User: What is the target, and where does the binder sit?

Advisor: It is a four-helix bundle protein from the Patescibacteria group. The site combines an extended N-terminal loop with a helical face rich in aromatic and charged side chains.

User: Here are the sequences.

Target: MTYYKKPFTPKKPVRTFRDLEIYQKTIECAVLIAKHIAPALVKLKYPYAEKLADRSLAVPLLVAEAHSLRFADFALGVGYLEKAMASANKMVVYLEHAKGLYGAKLDAGLVDDIIGRYVLSRTKMFHLEKSWKRFRAEYADEAKGKGKGGFTY

Starting 79-residue minibinder: MRKLSEYTFDELRALPVAELRAAILAHAEESGLDVTSPIKPEEPGMTPVQAASFHLAEAMYSEAGDDYDDLYLEAYRRD

Modelled complex:
């Protein structure tokens, strides 16, 4: 399949944070963890089960906050997206730790699937941040040319 | 007018900017983005084509290299 012979397949525009794949995938992870992983870890007496579950929900919350602020306070919006990336990495740490402790007593296939989703989502968050910064730079240059106040970073 | 989805990527990169912008705006409107409403969704001061370009580029982050951003940034830039 060659690029110049295949029609361009544009996606629908992102209108709200709910349209972001990084939100959709990480809220799914949070649900799977709350339903299946965290209860199993509580039964196994994993001392960080509650923190693991809380962090899993923090990831999509931080994505939603970042998206909500990306125009009104760009620097803060990017900061929340970076915290979402850090939180996704923390989820990988928690899940690998739990898997190392309990191995076959956990659904290892589900745990590995969720780890993969966090690793991929973290990469996509980085790409989103890069895209936001590129468009913001173009907008800031235009604003300087018009003599109006620029946006606050 | 030829729809955005009917071009290859190389054809889009070769389009005159005015034609690229028209196709982007039409696609955004067909996809449910209201770039003409007085209720601004996000950013004061964006033109309709700037809003369409930004929100369409925002959808492509998951796939991309910079190529999709480069395309939409061309339409986003004045001139």
């Amino acid at each position: 399949m060659t690029y110049y012979k295949k029609p361009f397949t544009p996606k629908k525009p992102v209108r709200t944070f709910r349209d972001l794949e990084i939100y959709q995938k990480t809220i799914e992870c949070a649900v799977l963890i709350a339903k299946h992983i965290a209860p199993a870890l509580v039964k196994l007496k994993y001392p960080y089960a509650e923190k693991l579950a809380d962090r899993s929900l923090a990831v999509p919350l931080l994505v939603a906050e970042a998206h909500s602020l990306r125009f009104a306070d760009f620097a803060l919006g990017v900061g929340y997206l970076e915290k979402a990336m850090a939180s996704a990495n923390k989820m990988v740490v928690y899940l690998e730790h739990a898997k190392g402790l309990y191995g076959a007593k956990l659904d290892a296939g589900l745990v590995d699937d969720i780890i993969g989703r966090y690793v991929l989502s973290r990469t996509k968050m980085f790409h989103l941040e890069k895209s936001w910064k590129r468009f913001r730079a173009e907008y800031a240059d235009e604003a300087k040319g018009k003599g109006k106040g620029g946006f606050t970073y | 007018m030829r729809k955005l989805s009917e071009y290859t990527f190389d054809e889009l990169r070769a389009l005159p900017v005015a034609e690229l912008r028209a196709a982007i705006l039409a696609h955004a409107e067909e996809s449910g983005l209201d770039v003409t409403s007085p209720i601004k969704p996000e950013e004061p001061g964006m033109t309709p084509v700037q809003a369409a370009s930004f929100h369409l580029a925002e959808a492509m982050y998951s796939e991309a290299g910079d190529d999709y951003d480069d395309l939409y940034l061309e339409a986003y830039r004045r001139d």

What are your answers based on?

Advisor: All structures and binding effects here are computed, not measured. Each step mutates the template, meaning the best binder so far.

User: The first step is F9→E + E42→D + F54→R + H55→F. Binder F9 touches target F8, E42 target F71, F54 target R70, F71, W132 and F135, and H55 target P13 and V14. Does this variant hold on more tightly?

Advisor: Seemingly not; its predicted grip loosens greatly. No reliable pose emerges. Putting arginine in an aromatic patch may hurt, but the four mutations cannot be separated.

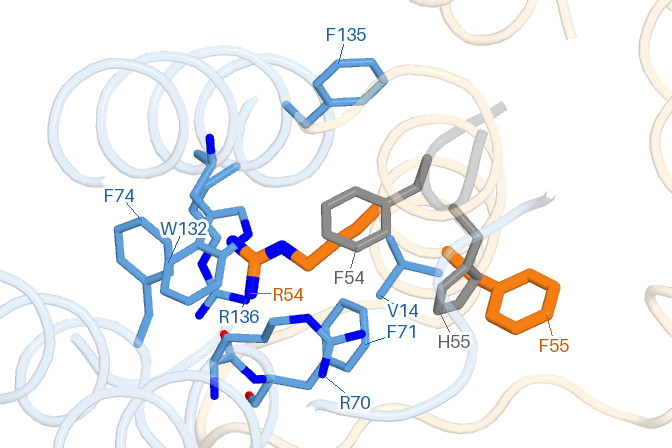
F54→R + H55→F laid onto the template's pose near target V14, F71, W132 and F135, with old side chains gray, new ones orange and target residues blue. Throughout, dashed lines are the polar contacts of just the one model drawn; the text counts only contacts that most of the models share.

User: Binder loop residue K40 has no steady contact. With K40→Y, how would the binder fare?

Advisor: Likely better, by prediction, so this becomes the template. Y40 rests against target S68 and F71, suggesting that the ring supplies packing the lysine lacks.

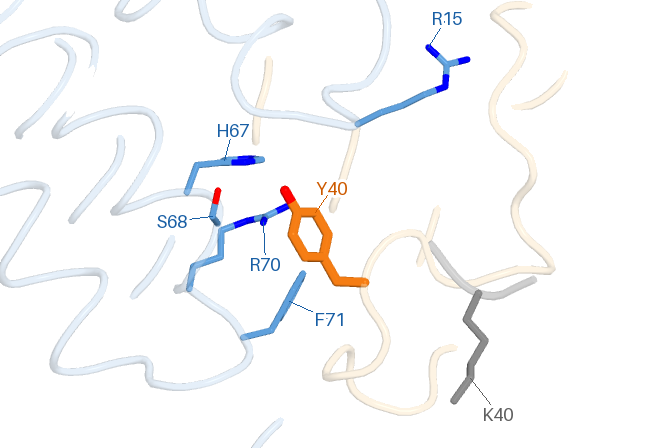
K40→Y near target R15, S68 and F71, with the old binder laid onto the new pose.

User: Binder E42 touches target F71 and A72, and Q50 hydrogen-bonds to target E142. Quick check on E42→S + Q50→H: gain, loss or wash?

Advisor: A large predicted loss. Neither new residue keeps a steady contact, so the missing packing, the missing hydrogen bond or both may be responsible.

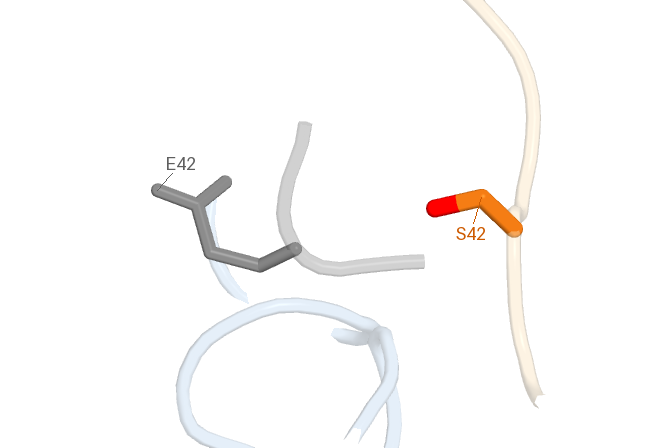
E42→S, with the old binder laid onto the new pose and no target residue close enough to draw.

User: Next is E42→A + S53→A + A59→G + Y61→H. Binder E42 touches target F71 and A72, S53 grazes target F135, and A59 meets target K11. Y61 lies against target L20, I22, K124 and L128. Better, worse or tie?

Advisor: Better, as modelled, and all four carry forward. A42 keeps target F71, while A53 and G59 make only glancing contacts. H61 fills the tyrosine's site and adds a backbone hydrogen bond to target H127. This step alone cannot assign credit.

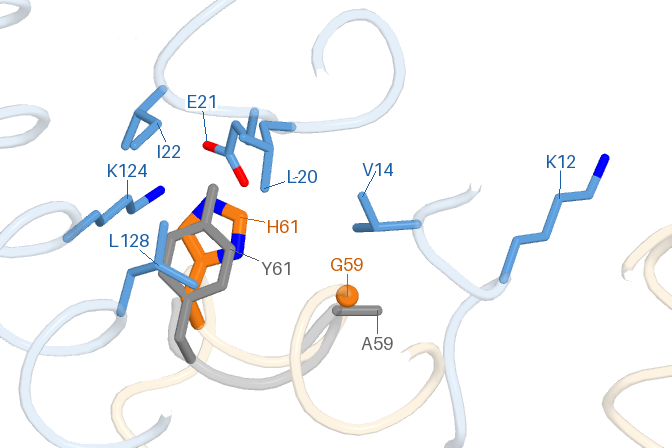
Y61→H + A59→G near target V14, L20, E21, I22, K124 and L128.

User: With binder H61 now against target L20, E21, I22, K124 and L128, I wonder whether reverting it, H61→Y, weakens binding.

Advisor: Yes, predicted binding is much weaker. Tyrosine hydrogen-bonds to the backbone of target E21 and I22, but binder residues 61 and 62 stop packing against that E21. Histidine matters in this template, perhaps because its smaller ring fits better.

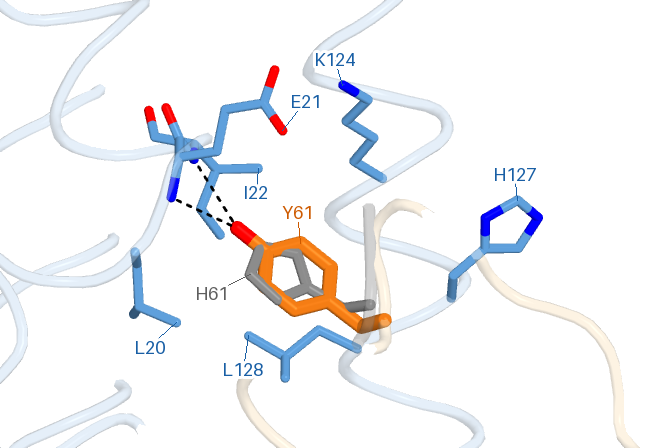
H61→Y among target L20, E21, I22, K124, H127 and L128.

User: Binder D67, in helix 4, forms a salt bridge with target K6. Does D67→E tighten the hold?

Advisor: Seemingly not; the computed grip stays similar, and the template is unchanged. E67 keeps the bridge and adds packing against that lysine, so either acid appears to serve.

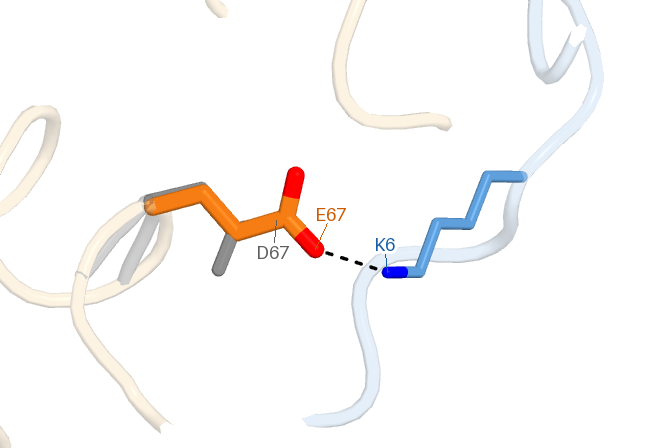
D67→E beside target K6.

User: Binder Y68 lies against target F8 and T9, hydrogen-bonding to the latter's backbone. How would Y68→H fare?

Advisor: Far worse than the template, the prediction says. H68 keeps only target F8, and binder F9 loses its contacts with target K6 and P7. Tyrosine's reach and hydroxyl probably help secure this target loop.

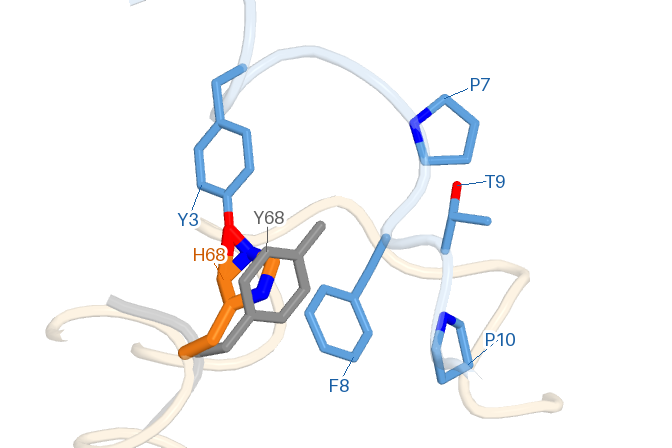
Y68→H near target P7, F8, T9 and P10.

User: Binder H27 touches target P10 and hydrogen-bonds to target K11's backbone, while Y68 holds target F8 and T9. Is H27→L + Y68→N a gain, loss or wash?

Advisor: A large computed loss. L27 keeps the proline contact, but its side chain cannot hydrogen-bond, and N68 only brushes target F8. Both plausibly loosen the same loop.

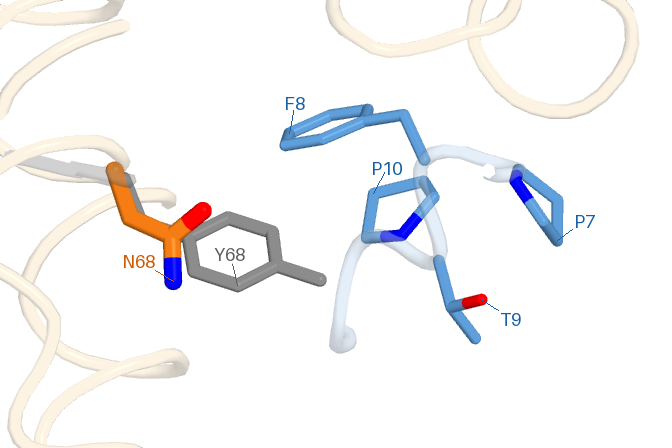
Y68→N near target P7, F8, T9 and P10.

User: Binder loop residue P41 has no steady contact, and D67 pairs with target K6. Tag P41→A + D67→E as better, worse or tie.

Advisor: Better, by prediction, and both join the template. A41 grazes target F71, and E67 keeps the salt bridge. Since D67→E alone ties, P41→A or the combination seems responsible, perhaps because removing proline lets the binder's loop settle.

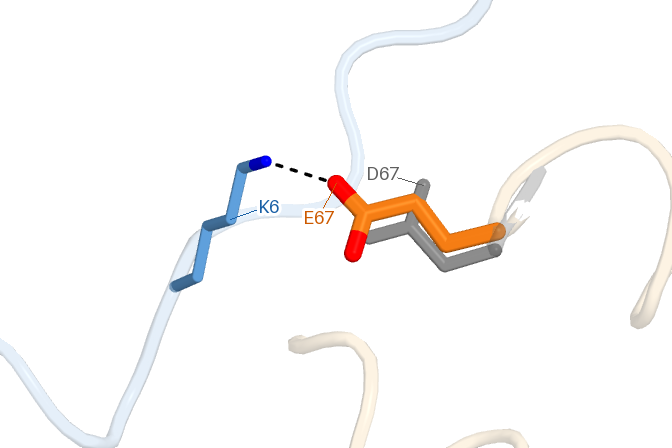
D67→E beside target K6.

User: Binder loop residue I39 grazes target F71, and A51 in helix 3 has no steady contact. Might I39→Q + A51→I make a weaker binder?

Advisor: Not weaker; predicted stronger, in fact, and both are kept. Q39 still only grazes, and I51 gains no partner, so their own contacts don't explain it. Elsewhere, binder M46 gains target Y139 and S62 a backbone hydrogen bond to target K124, suggesting an indirect effect.

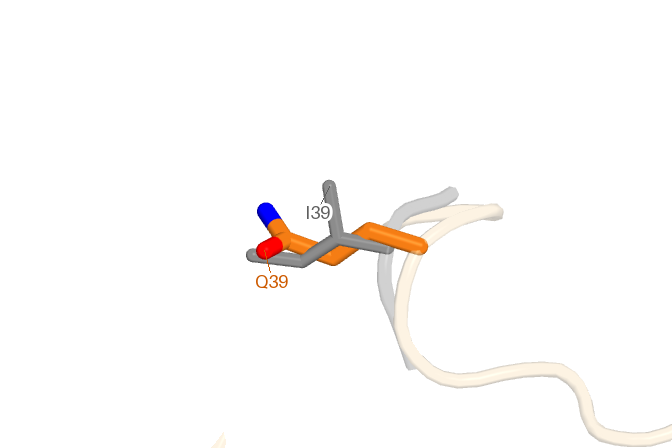
I39→Q, with no target residue close enough to draw.

User: Binder A53 brushes target F135, and Y76 covers target F135, E138 and Y139. Does A53→V + Y76→M hold on more tightly?

Advisor: Seemingly not; the modelled grip loosens. V53 presses against target F135, and M76 keeps all three partners. Crowding by valine or loss of the flat aromatic ring could be the cost.

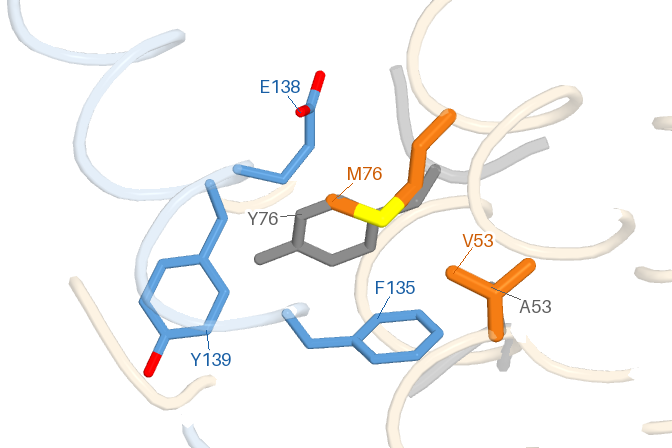
A53→V + Y76→M near target F135, E138 and Y139.

User: Binder E58 touches target V14 and L128, salt-bridges to target R70 and hydrogen-bonds to target W132. Were the binder to carry E58→I, how would it fare?

Advisor: It is expected to fare worse. Isoleucine packs against target V14, L128 and W132 but makes neither polar bond, and hydrophobic contact apparently doesn't compensate.

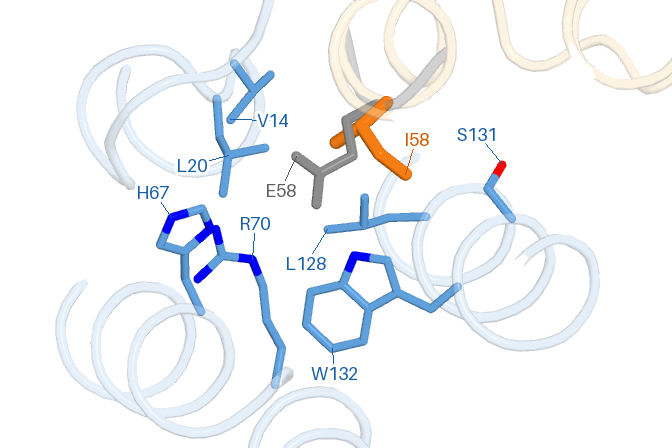
E58→I among target V14, R70, L128 and W132.

User: Binder L73, in helix 4, rests on target R134, F135 and E138. Quick check on L73→E: gain, loss or wash?

Advisor: A large predicted loss. E73 keeps target F135 and gains a salt bridge with target R134, yet leaves target E138. Lost nonpolar packing and repulsion between the acids may outweigh the bridge.

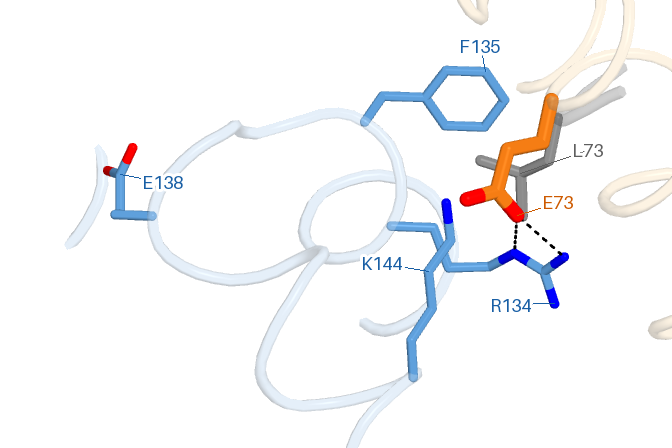
L73→E near target R134, F135 and E138.

User: Binder A42 touches target F71, L56 target P13, A64 target H127, and L73 target R134, F135 and E138. How would you tag A42→D + L56→I + A64→G + L73→I: better, worse or tie?

Advisor: Worse, by a wide computed margin. I56 keeps the proline, but D42 and G64 make only faint contact, and I73 loses target E138. Several small packing losses may add up.

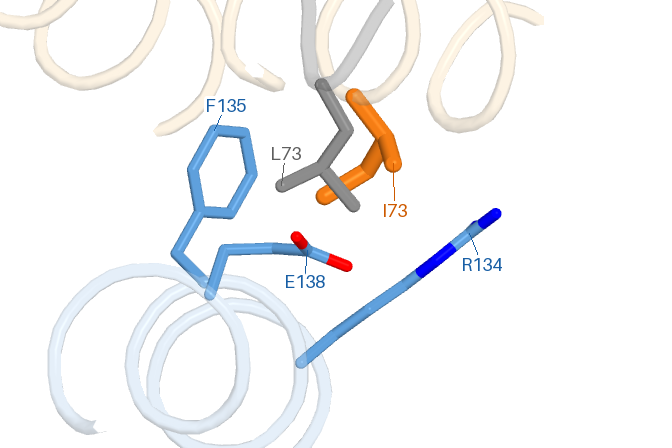
L73→I near target R134, F135 and E138.

User: Binder D10 skims target Y4 and K5, and A53 skims target F135. Could you tell me whether D10→N + A53→I weakens binding?

Advisor: Yes, it is predicted to. N10 packs against target Y4 and bonds to its backbone, and I53 meets target F135. However, binder F54 loses target W132, and H61 loses the hydrogen bonds it now makes to the backbone of target E21 and I22. Bulk at 53 may displace helix 3, though that mutation isn't isolated.

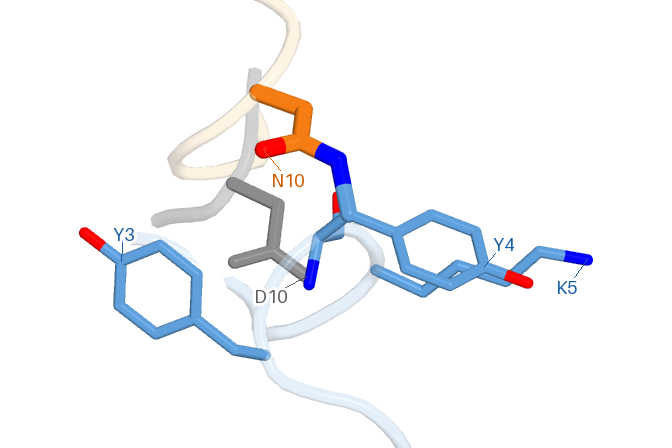
D10→N near target Y3, Y4 and K5.

User: Binder F54 sits against target F71, W132 and F135, L56 touches target P13, Y68 target K6 and F8, and R77 pairs with target E138. Does F54→N + L56→E + Y68→H + R77→M grip more tightly?

Advisor: Seemingly not; the predicted hold is far looser, with no trustworthy pose to inspect. Removing hydrophobic surface and a salt bridge together is a plausible cause.

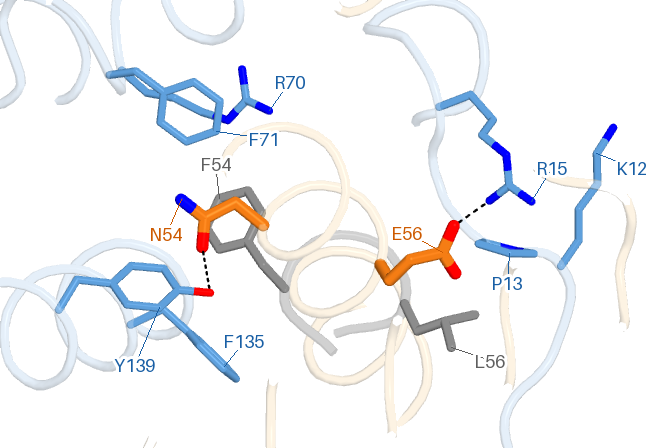
F54→N + L56→E near target P13, R70, F71 and F135.

User: Binder L4 touches target P10, while S62 touches target E21 and makes a backbone hydrogen bond to target K124. How would L4→F + S62→Y fare?

Advisor: Likely worse, as modelled. F4 adds target F8 and Y62 hydrogen-bonds to target K11, but binder H61 loses target E21. The bulky tyrosine may disturb its neighbour, though F4 could contribute.

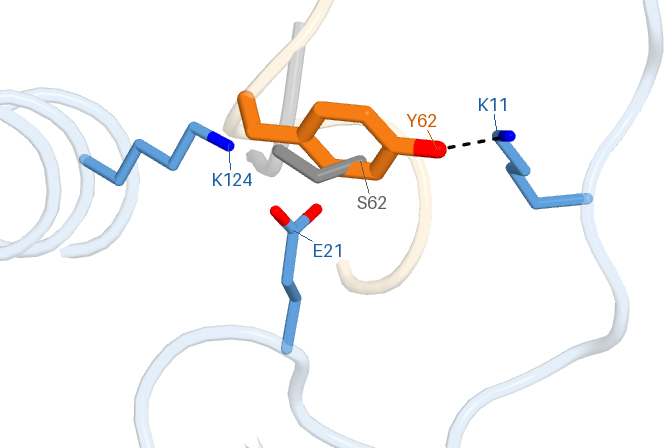
S62→Y near target K11, E21 and K124.

User: Which design is best overall?

Advisor: The template carrying I39→Q + K40→Y + P41→A + E42→A + A51→I + S53→A + A59→G + Y61→H + D67→E. It is predicted to bind far better than the start, with a confidently modelled interface.

Final sequence: MRKLSEYTFDELRALPVAELRAAILAHAEESGLDVTSPQYAAEPGMTPVQIAAFHLAEGMHSEAGDEYDDLYLEAYRRD

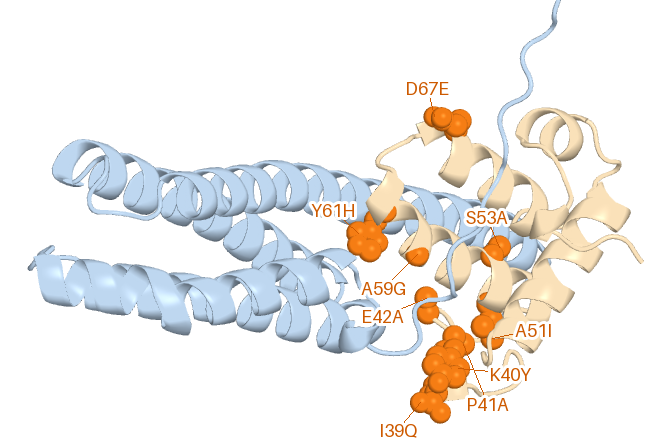
The whole final complex, target pale blue and binder pale orange, with side chains that differ from the start as orange spheres.

User: So what does this target want from a binder?

Advisor: From single mutations, the predictions favor binder tyrosines at 40 and 68, the latter against target F8, and histidine over tyrosine at 61, between target I22 and L128. They also favor glutamate at 58, bonding to target R70 and W132, and leucine over glutamate at 73, against target F135.

Less certainly, since these change only in groups, they favor aromatic binder F54 and Y76 around target F135, hydrogen-bonding H27, Q50 and H55, and alanine at 41 and 53. They disfavor polar replacements in the aromatic patch, extra bulk at binder 53 or 62, and new contacts that come at the expense of established packing and hydrogen bonds.